# Binder variants against a Sphingomonadales nucleoside-diphosphate kinase

The target was nucleoside-diphosphate kinase from Sphingomonadales, or possibly one domain of it.

Target sequence: MSVAFRRESDDEHLEPRFELPIPPGPNLVTSRGRALIDERIALLEASLPDAADEEAAKRIQRDLRYWKTRRATAIETAARTDGIVGFGSRVTFRMAGTERTATLVGDDEADPAAGLLSFSAPLPRALMGAEAGETIAFNGREDAIEVIAVG

Starting minibinder: SEERRRLFGEAEYLAQIWSIQPRPHLPEFYRRIREILERLVERGERITEEDAEEGLRELEEAAREAGRLDERDRRNYEHIRRFLERYRDALRR

Modelled complex:
Amino acid sequence: MSVAFRRESDDEHLEPRFELPIPPGPNLVTSRGRALIDERIALLEASLPDAADEEAAKRIQRDLRYWKTRRATAIETAARTDGIVGFGSRVTFRMAGTERTATLVGDDEADPAAGLLSFSAPLPRALMGAEAGETIAFNGREDAIEVIAVG
Amino acid sequence: SEERRRLFGEAEYLAQIWSIQPRPHLPEFYRRIREILERLVERGERITEEDAEEGLRELEEAAREAGRLDERDRRNYEHIRRFLERYRDALRR
């Protein structure tokens, strides 16, 4: 098997190591998330003329391609108000013996240290549709999560 | 000990909330944080002080290679650093 055959197909299977990966699901955002996307684009556009060299300019342009795609696909989504966990919900729950509070936000809005969890991550996905008082199976454990409050 | 059990539960939680989604502005920094946490969970109850020290060294290297961190990135760095320091200290006992 020749290396030449493999090389011609490499471009068809090129891993986007330089390109920032686009999250695969719907791009739900809060109003704050939309503002964050707009702010990222504005900052990157303002910084492009001052790029130190060609490689720095290429990184800024790569980042702009990501954020412009996120702006174009953003679906601003309001939180539910009926006590059922959904996108935008603030949820208080017990997991691994500890009570925690998180707000479920868009992928680009995630800030785990501030309790902002991406709605598409495994734990937020498990919380979707739950109500206060429910217990939820997670990672093979039947009563892994106890939902205490929604809102 | 009770402290070690609590810290392992925290490691499991952190690994879940830092899960598979990319972080677009600092992809390598957040990928390395995720890998640190995944290794801790994989080691489980057999984690050692040296594992926690290695996590701290990797976190510092990731932060250095990332360059300037904005407020959100620094807050996340500090959160993970404090957790690893507590884990290391608990494992020394």
């Amino acid at each position: 098997m020749s290396v030449a055959f493999r090389r011609e197909s490499d471009d068809e299977h090129l891993e986007p190591r330089f390109e920032l990966p686009i999250p695969p699901g719907p791009n739900l955002v809060t109003s704050r998330g939309r503002a964050l996307i707009d702010e990222r684009i504005a900052l990157l556009e303002a910084s492009l003329p001052d790029a130190a060299d060609e490689e720095a300019a290429k990184r800024i342009q790569r980042d702009l391609r990501y954020w412009k795609t996120r702006r174009a696909t953003a679906i601003e989504t309001a939180a539910r108000t009926d006590g059922i966990v959904g996108f935008g919900s603030r949820v208080t729950f017990r997991m691994a013996g500890t009570e925690r509070t998180a707000t479920l936000v868009g992928d680009d809005e995630a800030d785990p240290a501030a309790g902002l969890l991406s709605f598409s991550a495994p734990l937020p996905r498990a919380l979707m549709g739950a109500e206060a008082g429910e217990t939820i199976a997670f990672n093979g454990r039947e009563d892994a999560i106890e939902v205490i409050a929604v809102g | 000990s009770e402290e070690r059990r609590r810290l392992f539960g925290e490691a499991e939680y952190l690994a879940q909330i830092w899960s598979i989604q990319p972080r677009p502005h600092l992809p390598e920094f957040y990928r390395r944080i995720r890998e640190i946490l995944e290794r801790l969970v994989e080691r489980g109850e057999r984690i050692t002080e040296e594992d926690a020290e290695e996590g701290l060294r990797e976190l510092e290297e990731a932060a250095r290679e990332a360059g300037r961190l904005d407020e959100r990135d620094r807050r996340n760095y500090e959160h993970i650093r404090r957790f690893l320091e507590r884990y290391r200290d608990a494992l020394r006992r």

All structures and binding outcomes here were computed, and none was measured.

## The binder loop and its flanking helices

Trial 1. With H25E, the predicted association with the target improved greatly over the starting design. The binder's loop histidine had only grazed target R40, whereas the glutamate hydrogen-bonded to target W67 and lay against W67 and D63. Elsewhere, binder E12 gained a salt bridge to target R141. These gains presumably outweighed two new pairings of like charges, binder E25 near target D63 and binder R23 near target R40. This variant became the incumbent, the best design so far.

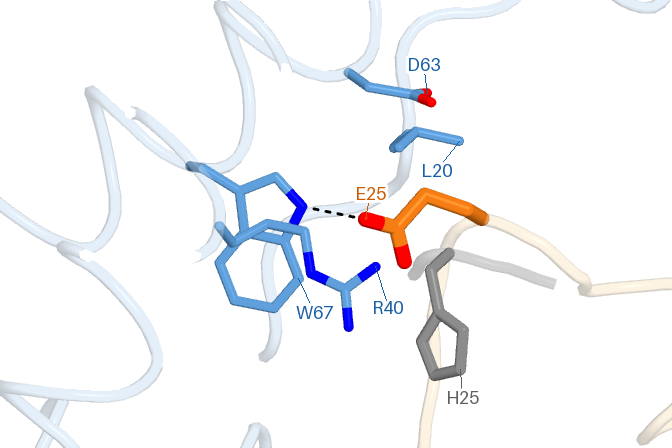
H25E, with the old side chain in gray, the new one in orange, and target L20, R40, D63 and W67 in blue. The close-ups each come from a single predicted structure, whose polar contacts are dashed; the text goes by what most predictions agree on, which may be fewer bonds.

Trial 2. As for R72N, in helix 4, the binder was predicted to hold the target more loosely, and the swap was dropped. Arginine had hydrogen-bonded to the backbone of target D108 and A110 and rested against D111. Asparagine hardly reached D111 and was probably too short to supply those bonds.

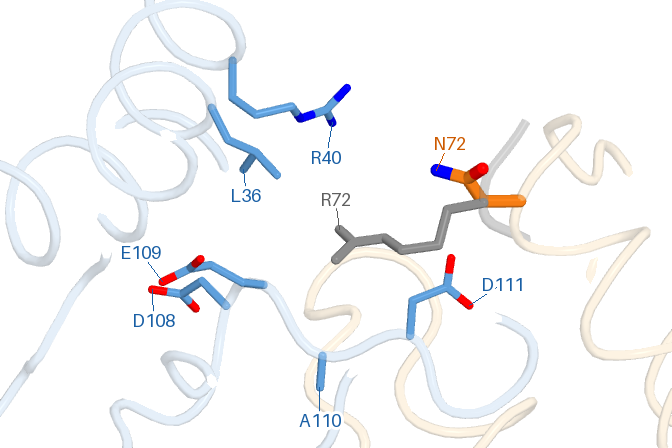
R72N beside target D108, E109, A110 and D111.

Trial 3. The sequence containing W18Y was predicted to bind more tightly and became the incumbent. At this helix 1 position, both rings lay against target P112, while binder N76 lost its packing against target A113. An aromatic face generally suits a proline ring, but the contacts did not explain why tyrosine did better.

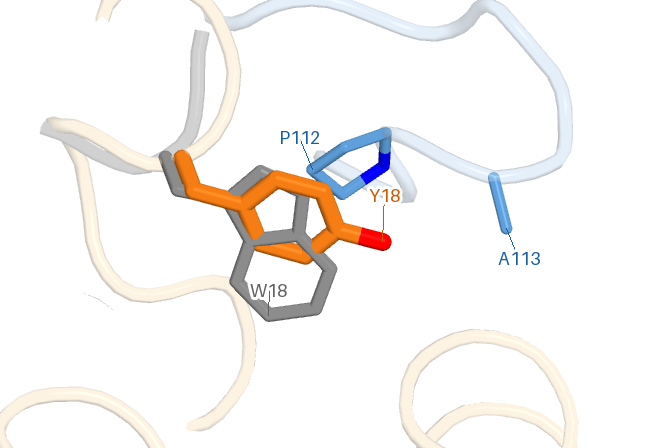
W18Y beside target P112 and A113.

Trial 4. For Q21Y, computed affinity showed no real departure from the incumbent, so Q21 stayed. The loop glutamine had merely brushed target D107. Tyrosine covered target A110, D111 and P112 and hydrogen-bonded to the A110 backbone, although binder P24 lost contact with target W67. A better-connected side chain did not guarantee a better design.

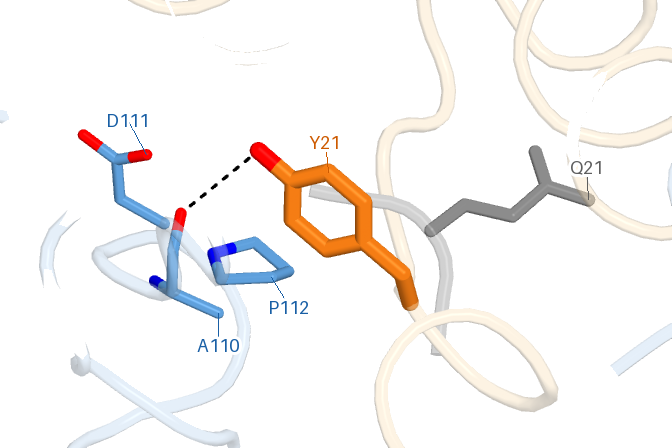
Q21Y with target A110, D111 and P112.

## The helices facing target R100 and D108 to P112

Trial 5. Once E10D was made, the modelled interaction was about as strong as before, and the incumbent was kept. Either acid at this helix 1 position formed a salt bridge with target R100, suggesting that the pairing could tolerate a shorter side chain.

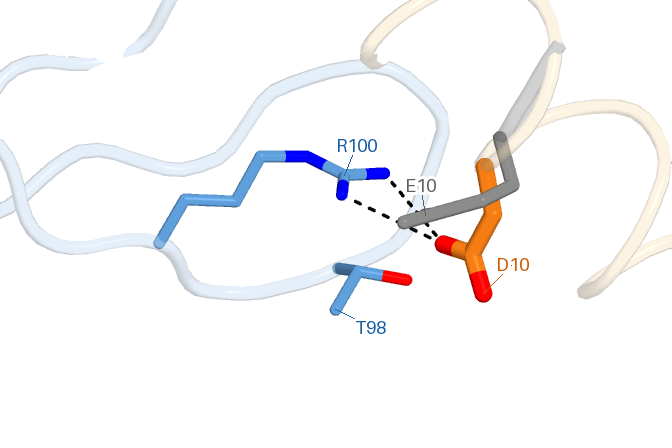
E10D near target T98 and R100.

Trial 6. Relative to the incumbent, R72F made the predicted interaction weaker and was set aside. Phenylalanine still leaned on target D111, but its ring could not donate hydrogen bonds to the backbone of D108 and A110. Together with R72N, this suggested that the position needed both reach and hydrogen-bond donors.

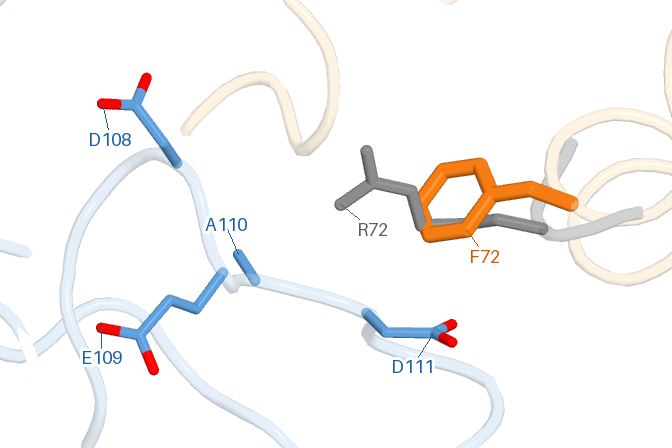
R72F with target D108, E109, A110 and D111.

Trial 7. With Y18L, the predicted association deteriorated sharply, so tyrosine remained. Leucine still touched target P112, but binder P22 lost its own contact with P112, and binder R75 lost one with target A113. New contacts, including a hydrogen bond from the binder's G9 backbone to target R100, did not compensate. A flat aromatic ring probably fitted the proline better than a branched aliphatic group.

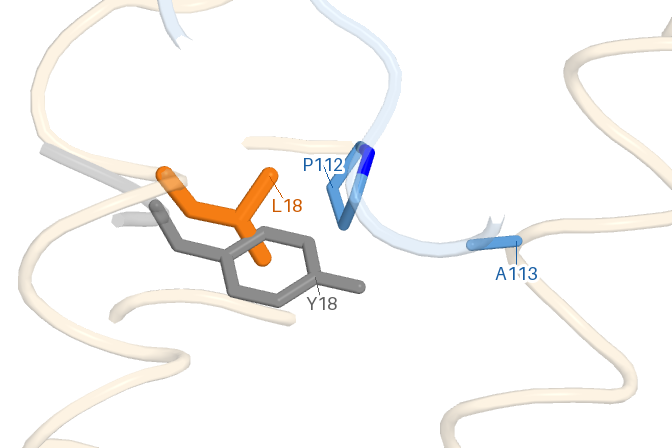
Y18L beside target P112 and A113.

## Target W67 and the nonpolar surfaces around L117

Trial 8. In the case of E25I with H79W, binding was predicted to be looser, and neither swap was kept. In the incumbent, binder E25 had a salt bridge to target R40 as well as its hydrogen bond and packing with W67. Isoleucine lost these and only skimmed R40. In helix 4, tryptophan kept the histidine's contact with target A113 and added P112, while binder R72 lost its bond to the target D108 backbone. Removing the glutamate was a plausible cause, but the two swaps were not tested separately.

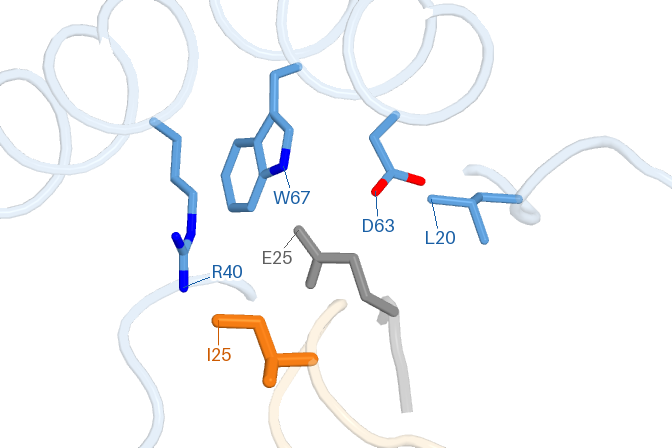
E25I among target L20, R40, D63 and W67.

Trial 9. The sequence containing Y13I and I17Q, both in helix 1, was predicted to bind far more loosely and was discarded. Binder Y13 had spanned target F93, M95, R100 and L123, whereas isoleucine reached only M95 and R100. Glutamine at 17 kept the contacts with target P112 and L117 but placed a polar amide against nonpolar groups. Either the reduced coverage or the polarity mismatch could have contributed.

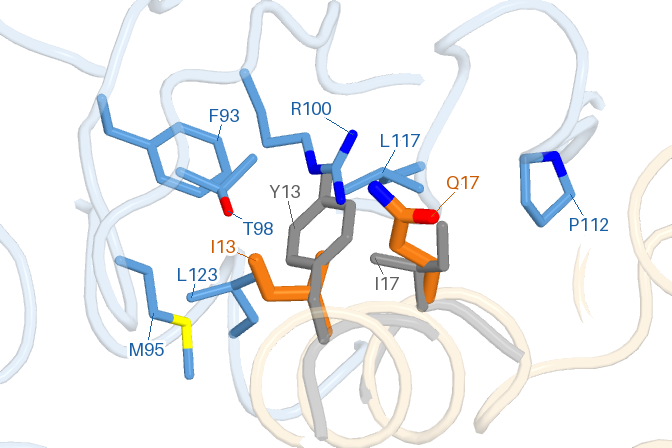
Y13I and I17Q with target F93, M95, R100, P112, L117 and L123.

Trial 10. For the loop swaps I20V and Q21V, computed affinity improved on the incumbent, and both were carried forward. Valine at 20 kept the contact with target A121 but gave up S118. Valine at 21 settled against target P112, replacing glutamine's faint contact with D107. Binder P22 meanwhile moved its packing from target A110 and P112 to D107. The compact side chains may have seated the loop better, though neither could be credited alone.

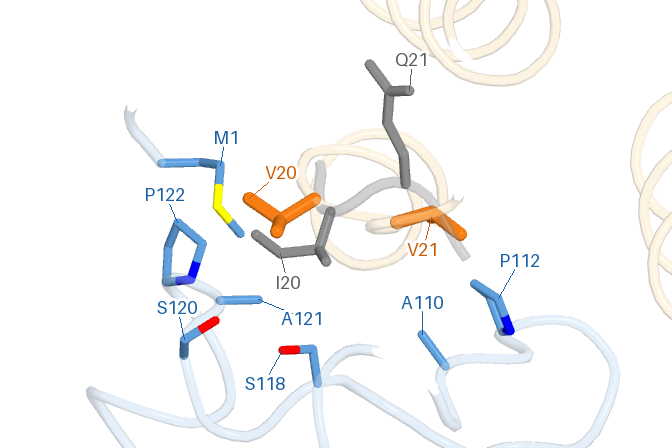
I20V and Q21V near target A110, P112, S118 and A121.

## Helix 4 against target D111 to A113

Trial 11. Once N76F was made, the predicted interaction was severely undermined, and the incumbent stood. Asparagine had hydrogen-bonded to target D111 and the backbone of A113, and also nestled against A113. Phenylalanine found no stable contact, and binder Y13, V21 and P22 each lost some packing. Such scattered changes suggested that the ring fitted poorly and shifted the binder.

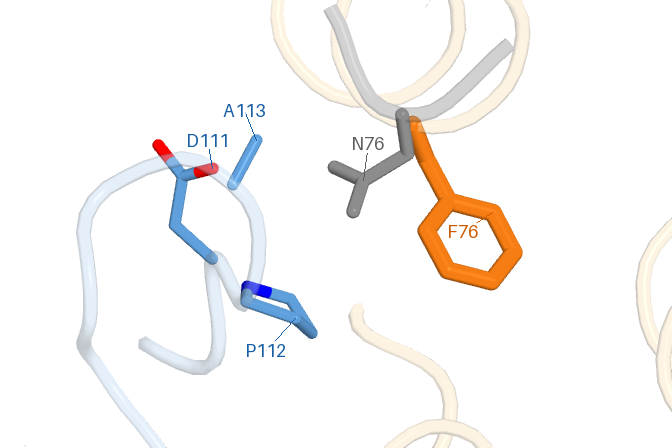
N76F beside target D111, P112 and A113.

Trial 12. Compared with the incumbent, N76W made the modelled interaction much weaker and was rejected. Tryptophan reached target P112 but made none of asparagine's hydrogen bonds. Binder V21 again lost target P112, and binder P22 lost target D107. Excess bulk at 76 was a likely explanation for both aromatic swaps.

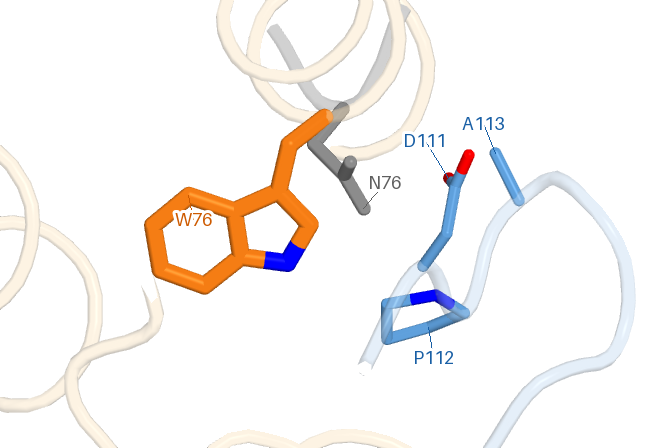
N76W beside target D111, P112 and A113.

## The loop near target Y66 and P122

Trial 13. With P24A, the predicted association held roughly steady, and proline was retained. Alanine touched target L20 and Y66 just as proline had. A small nonpolar side chain apparently sufficed here, without proline's constraint on the backbone.

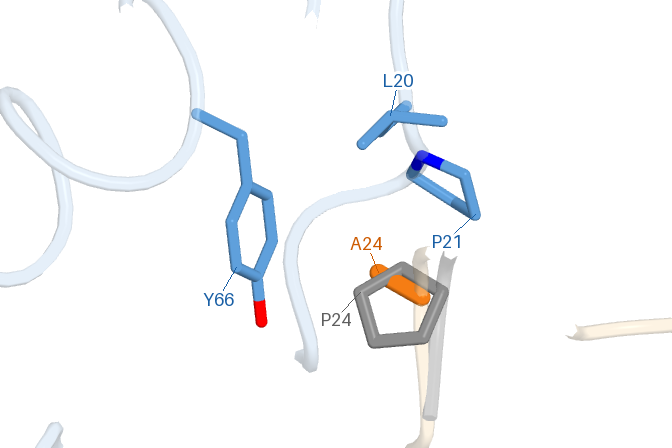
P24A near target L20, P21 and Y66.

Trial 14. As for S19D with V20E, the binder was expected to bind much like the incumbent, which stayed in place. At the end of helix 1, serine and aspartate both made only glancing contact with target P122. Glutamate at 20 exchanged valine's contact with target A121 for P122, and binder Q16 gained a hydrogen bond to target N139. This stretch seemed to accept negative charge, although opposing effects could have cancelled.

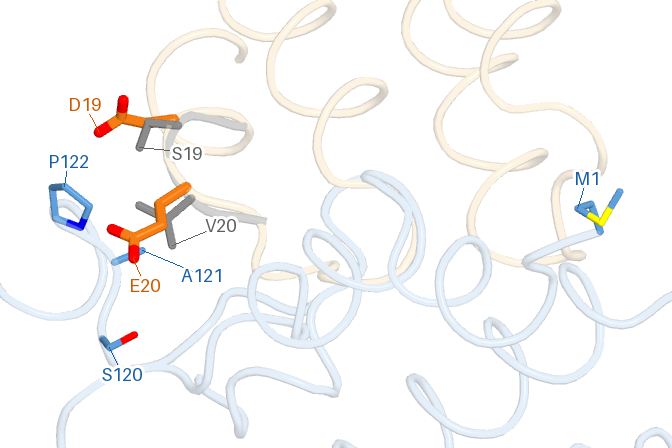
S19D and V20E near target S120, A121 and P122.

## Around the target segment D107 to A113

Trial 15. The sequence containing N76A bound with about the same predicted tightness and was not adopted. Alanine gave up the hydrogen bonds to target D111 and A113 and scarcely touched A113, while binder Y18 gained a hydrogen bond to the A113 backbone. Asparagine's bonds therefore seemed dispensable or replaceable, which supported size as the problem with phenylalanine and tryptophan.

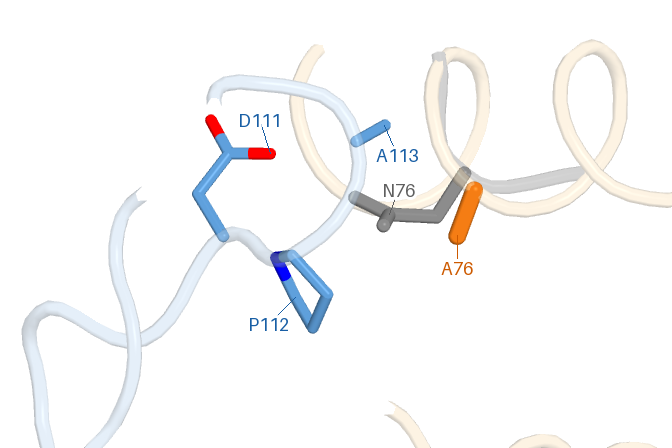
N76A beside target D111, P112 and A113.

Trial 16. For R72Y with R75I, computed affinity declined from the incumbent, so both helix 4 arginines stayed. Tyrosine at 72 kept the backbone bond to target A110 and the packing against D111, but lost the bond to D108. Isoleucine at 75 lost the salt bridge to target D111 and most of the contact with A113. Removing two positive charges beside this acidic segment probably hurt, though the share due to R75I was not isolated.

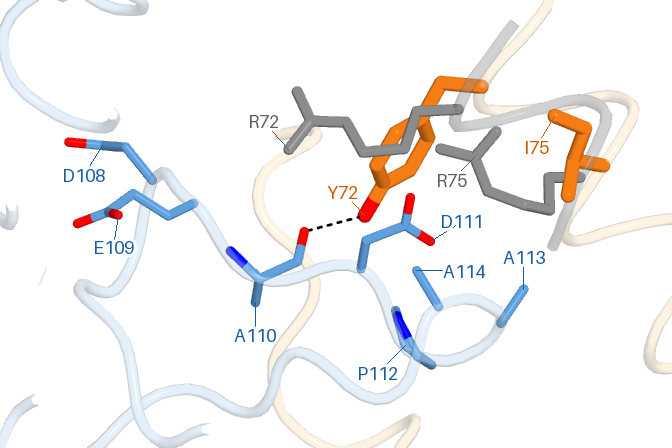
R72Y and R75I along target D108 to A114.

Trial 17. Once P22Y was made, the predicted interaction was essentially preserved, and the incumbent was unchanged. Tyrosine kept the loop proline's contact with target D107 and extended to target P23 and P24. As at position 21, the extra contacts of a large loop residue brought no clear benefit.

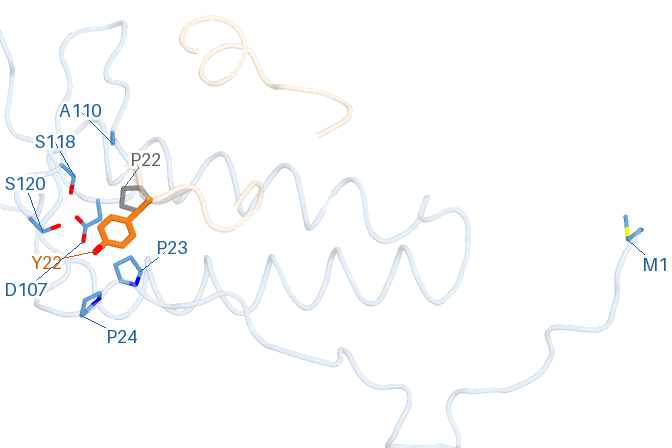
Binder P22Y with target P23, P24 and D107.

Trial 18. Relative to the incumbent, which now carried V20 and V21, Y18L made the predicted interaction far weaker and was dropped. Leucine touched target P112 as tyrosine had, while binder N76 lost its packing against target A113. The contacts alone did not explain so large a decline, but seeing it in two backgrounds strengthened the inference that position 18 needed an aromatic ring.

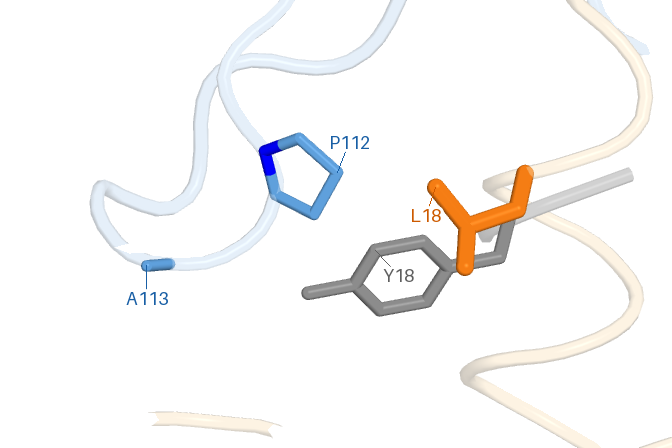
Y18L with target P112 and A113.

## The interface as a whole

The best design overall came from trial 10. It carried W18Y, I20V, Q21V and H25E, was predicted to bind far better than the start, and had a confidently modelled interface.

Final sequence: SEERRRLFGEAEYLAQIYSVVPRPELPEFYRRIREILERLVERGERITEEDAEEGLRELEEAAREAGRLDERDRRNYEHIRRFLERYRDALRR

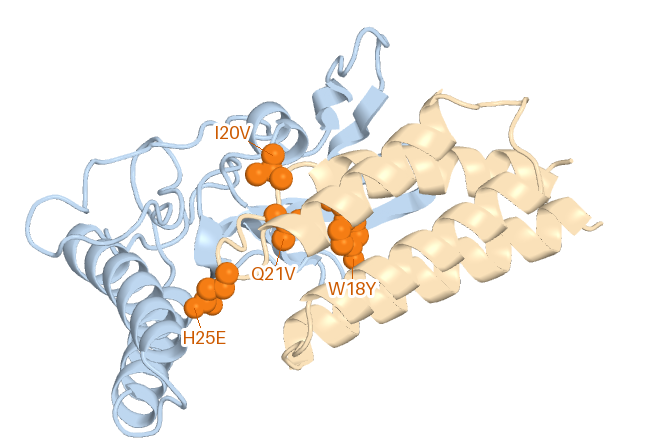
The final complex, with the target in pale blue, the binder in pale orange, and side chains that differ from the start as orange spheres.

In the binder's helix 1, the predictions favored an aromatic residue at 18 against target P112, with tyrosine ahead of tryptophan. They also favored keeping aromatic Y13 and nonpolar I17 on the neighboring hydrophobic surfaces, though these were tested only together. In the loop, they favored glutamate at 25, facing target R40 and W67, and the pair of valines at 20 and 21. In helix 4, they favored arginine at 72 to reach the target backbone at D108 and A110, a small residue at 76, and, less certainly, arginine at 75 opposite target D111.

The models tolerated a shorter acid at binder position 10, acids at 19 and 20 together, tyrosine at 22 and alanine at 24. They argued against leucine at 18, bulky aromatics at 76, and giving up the long, charged hydrogen-bond donor at 72.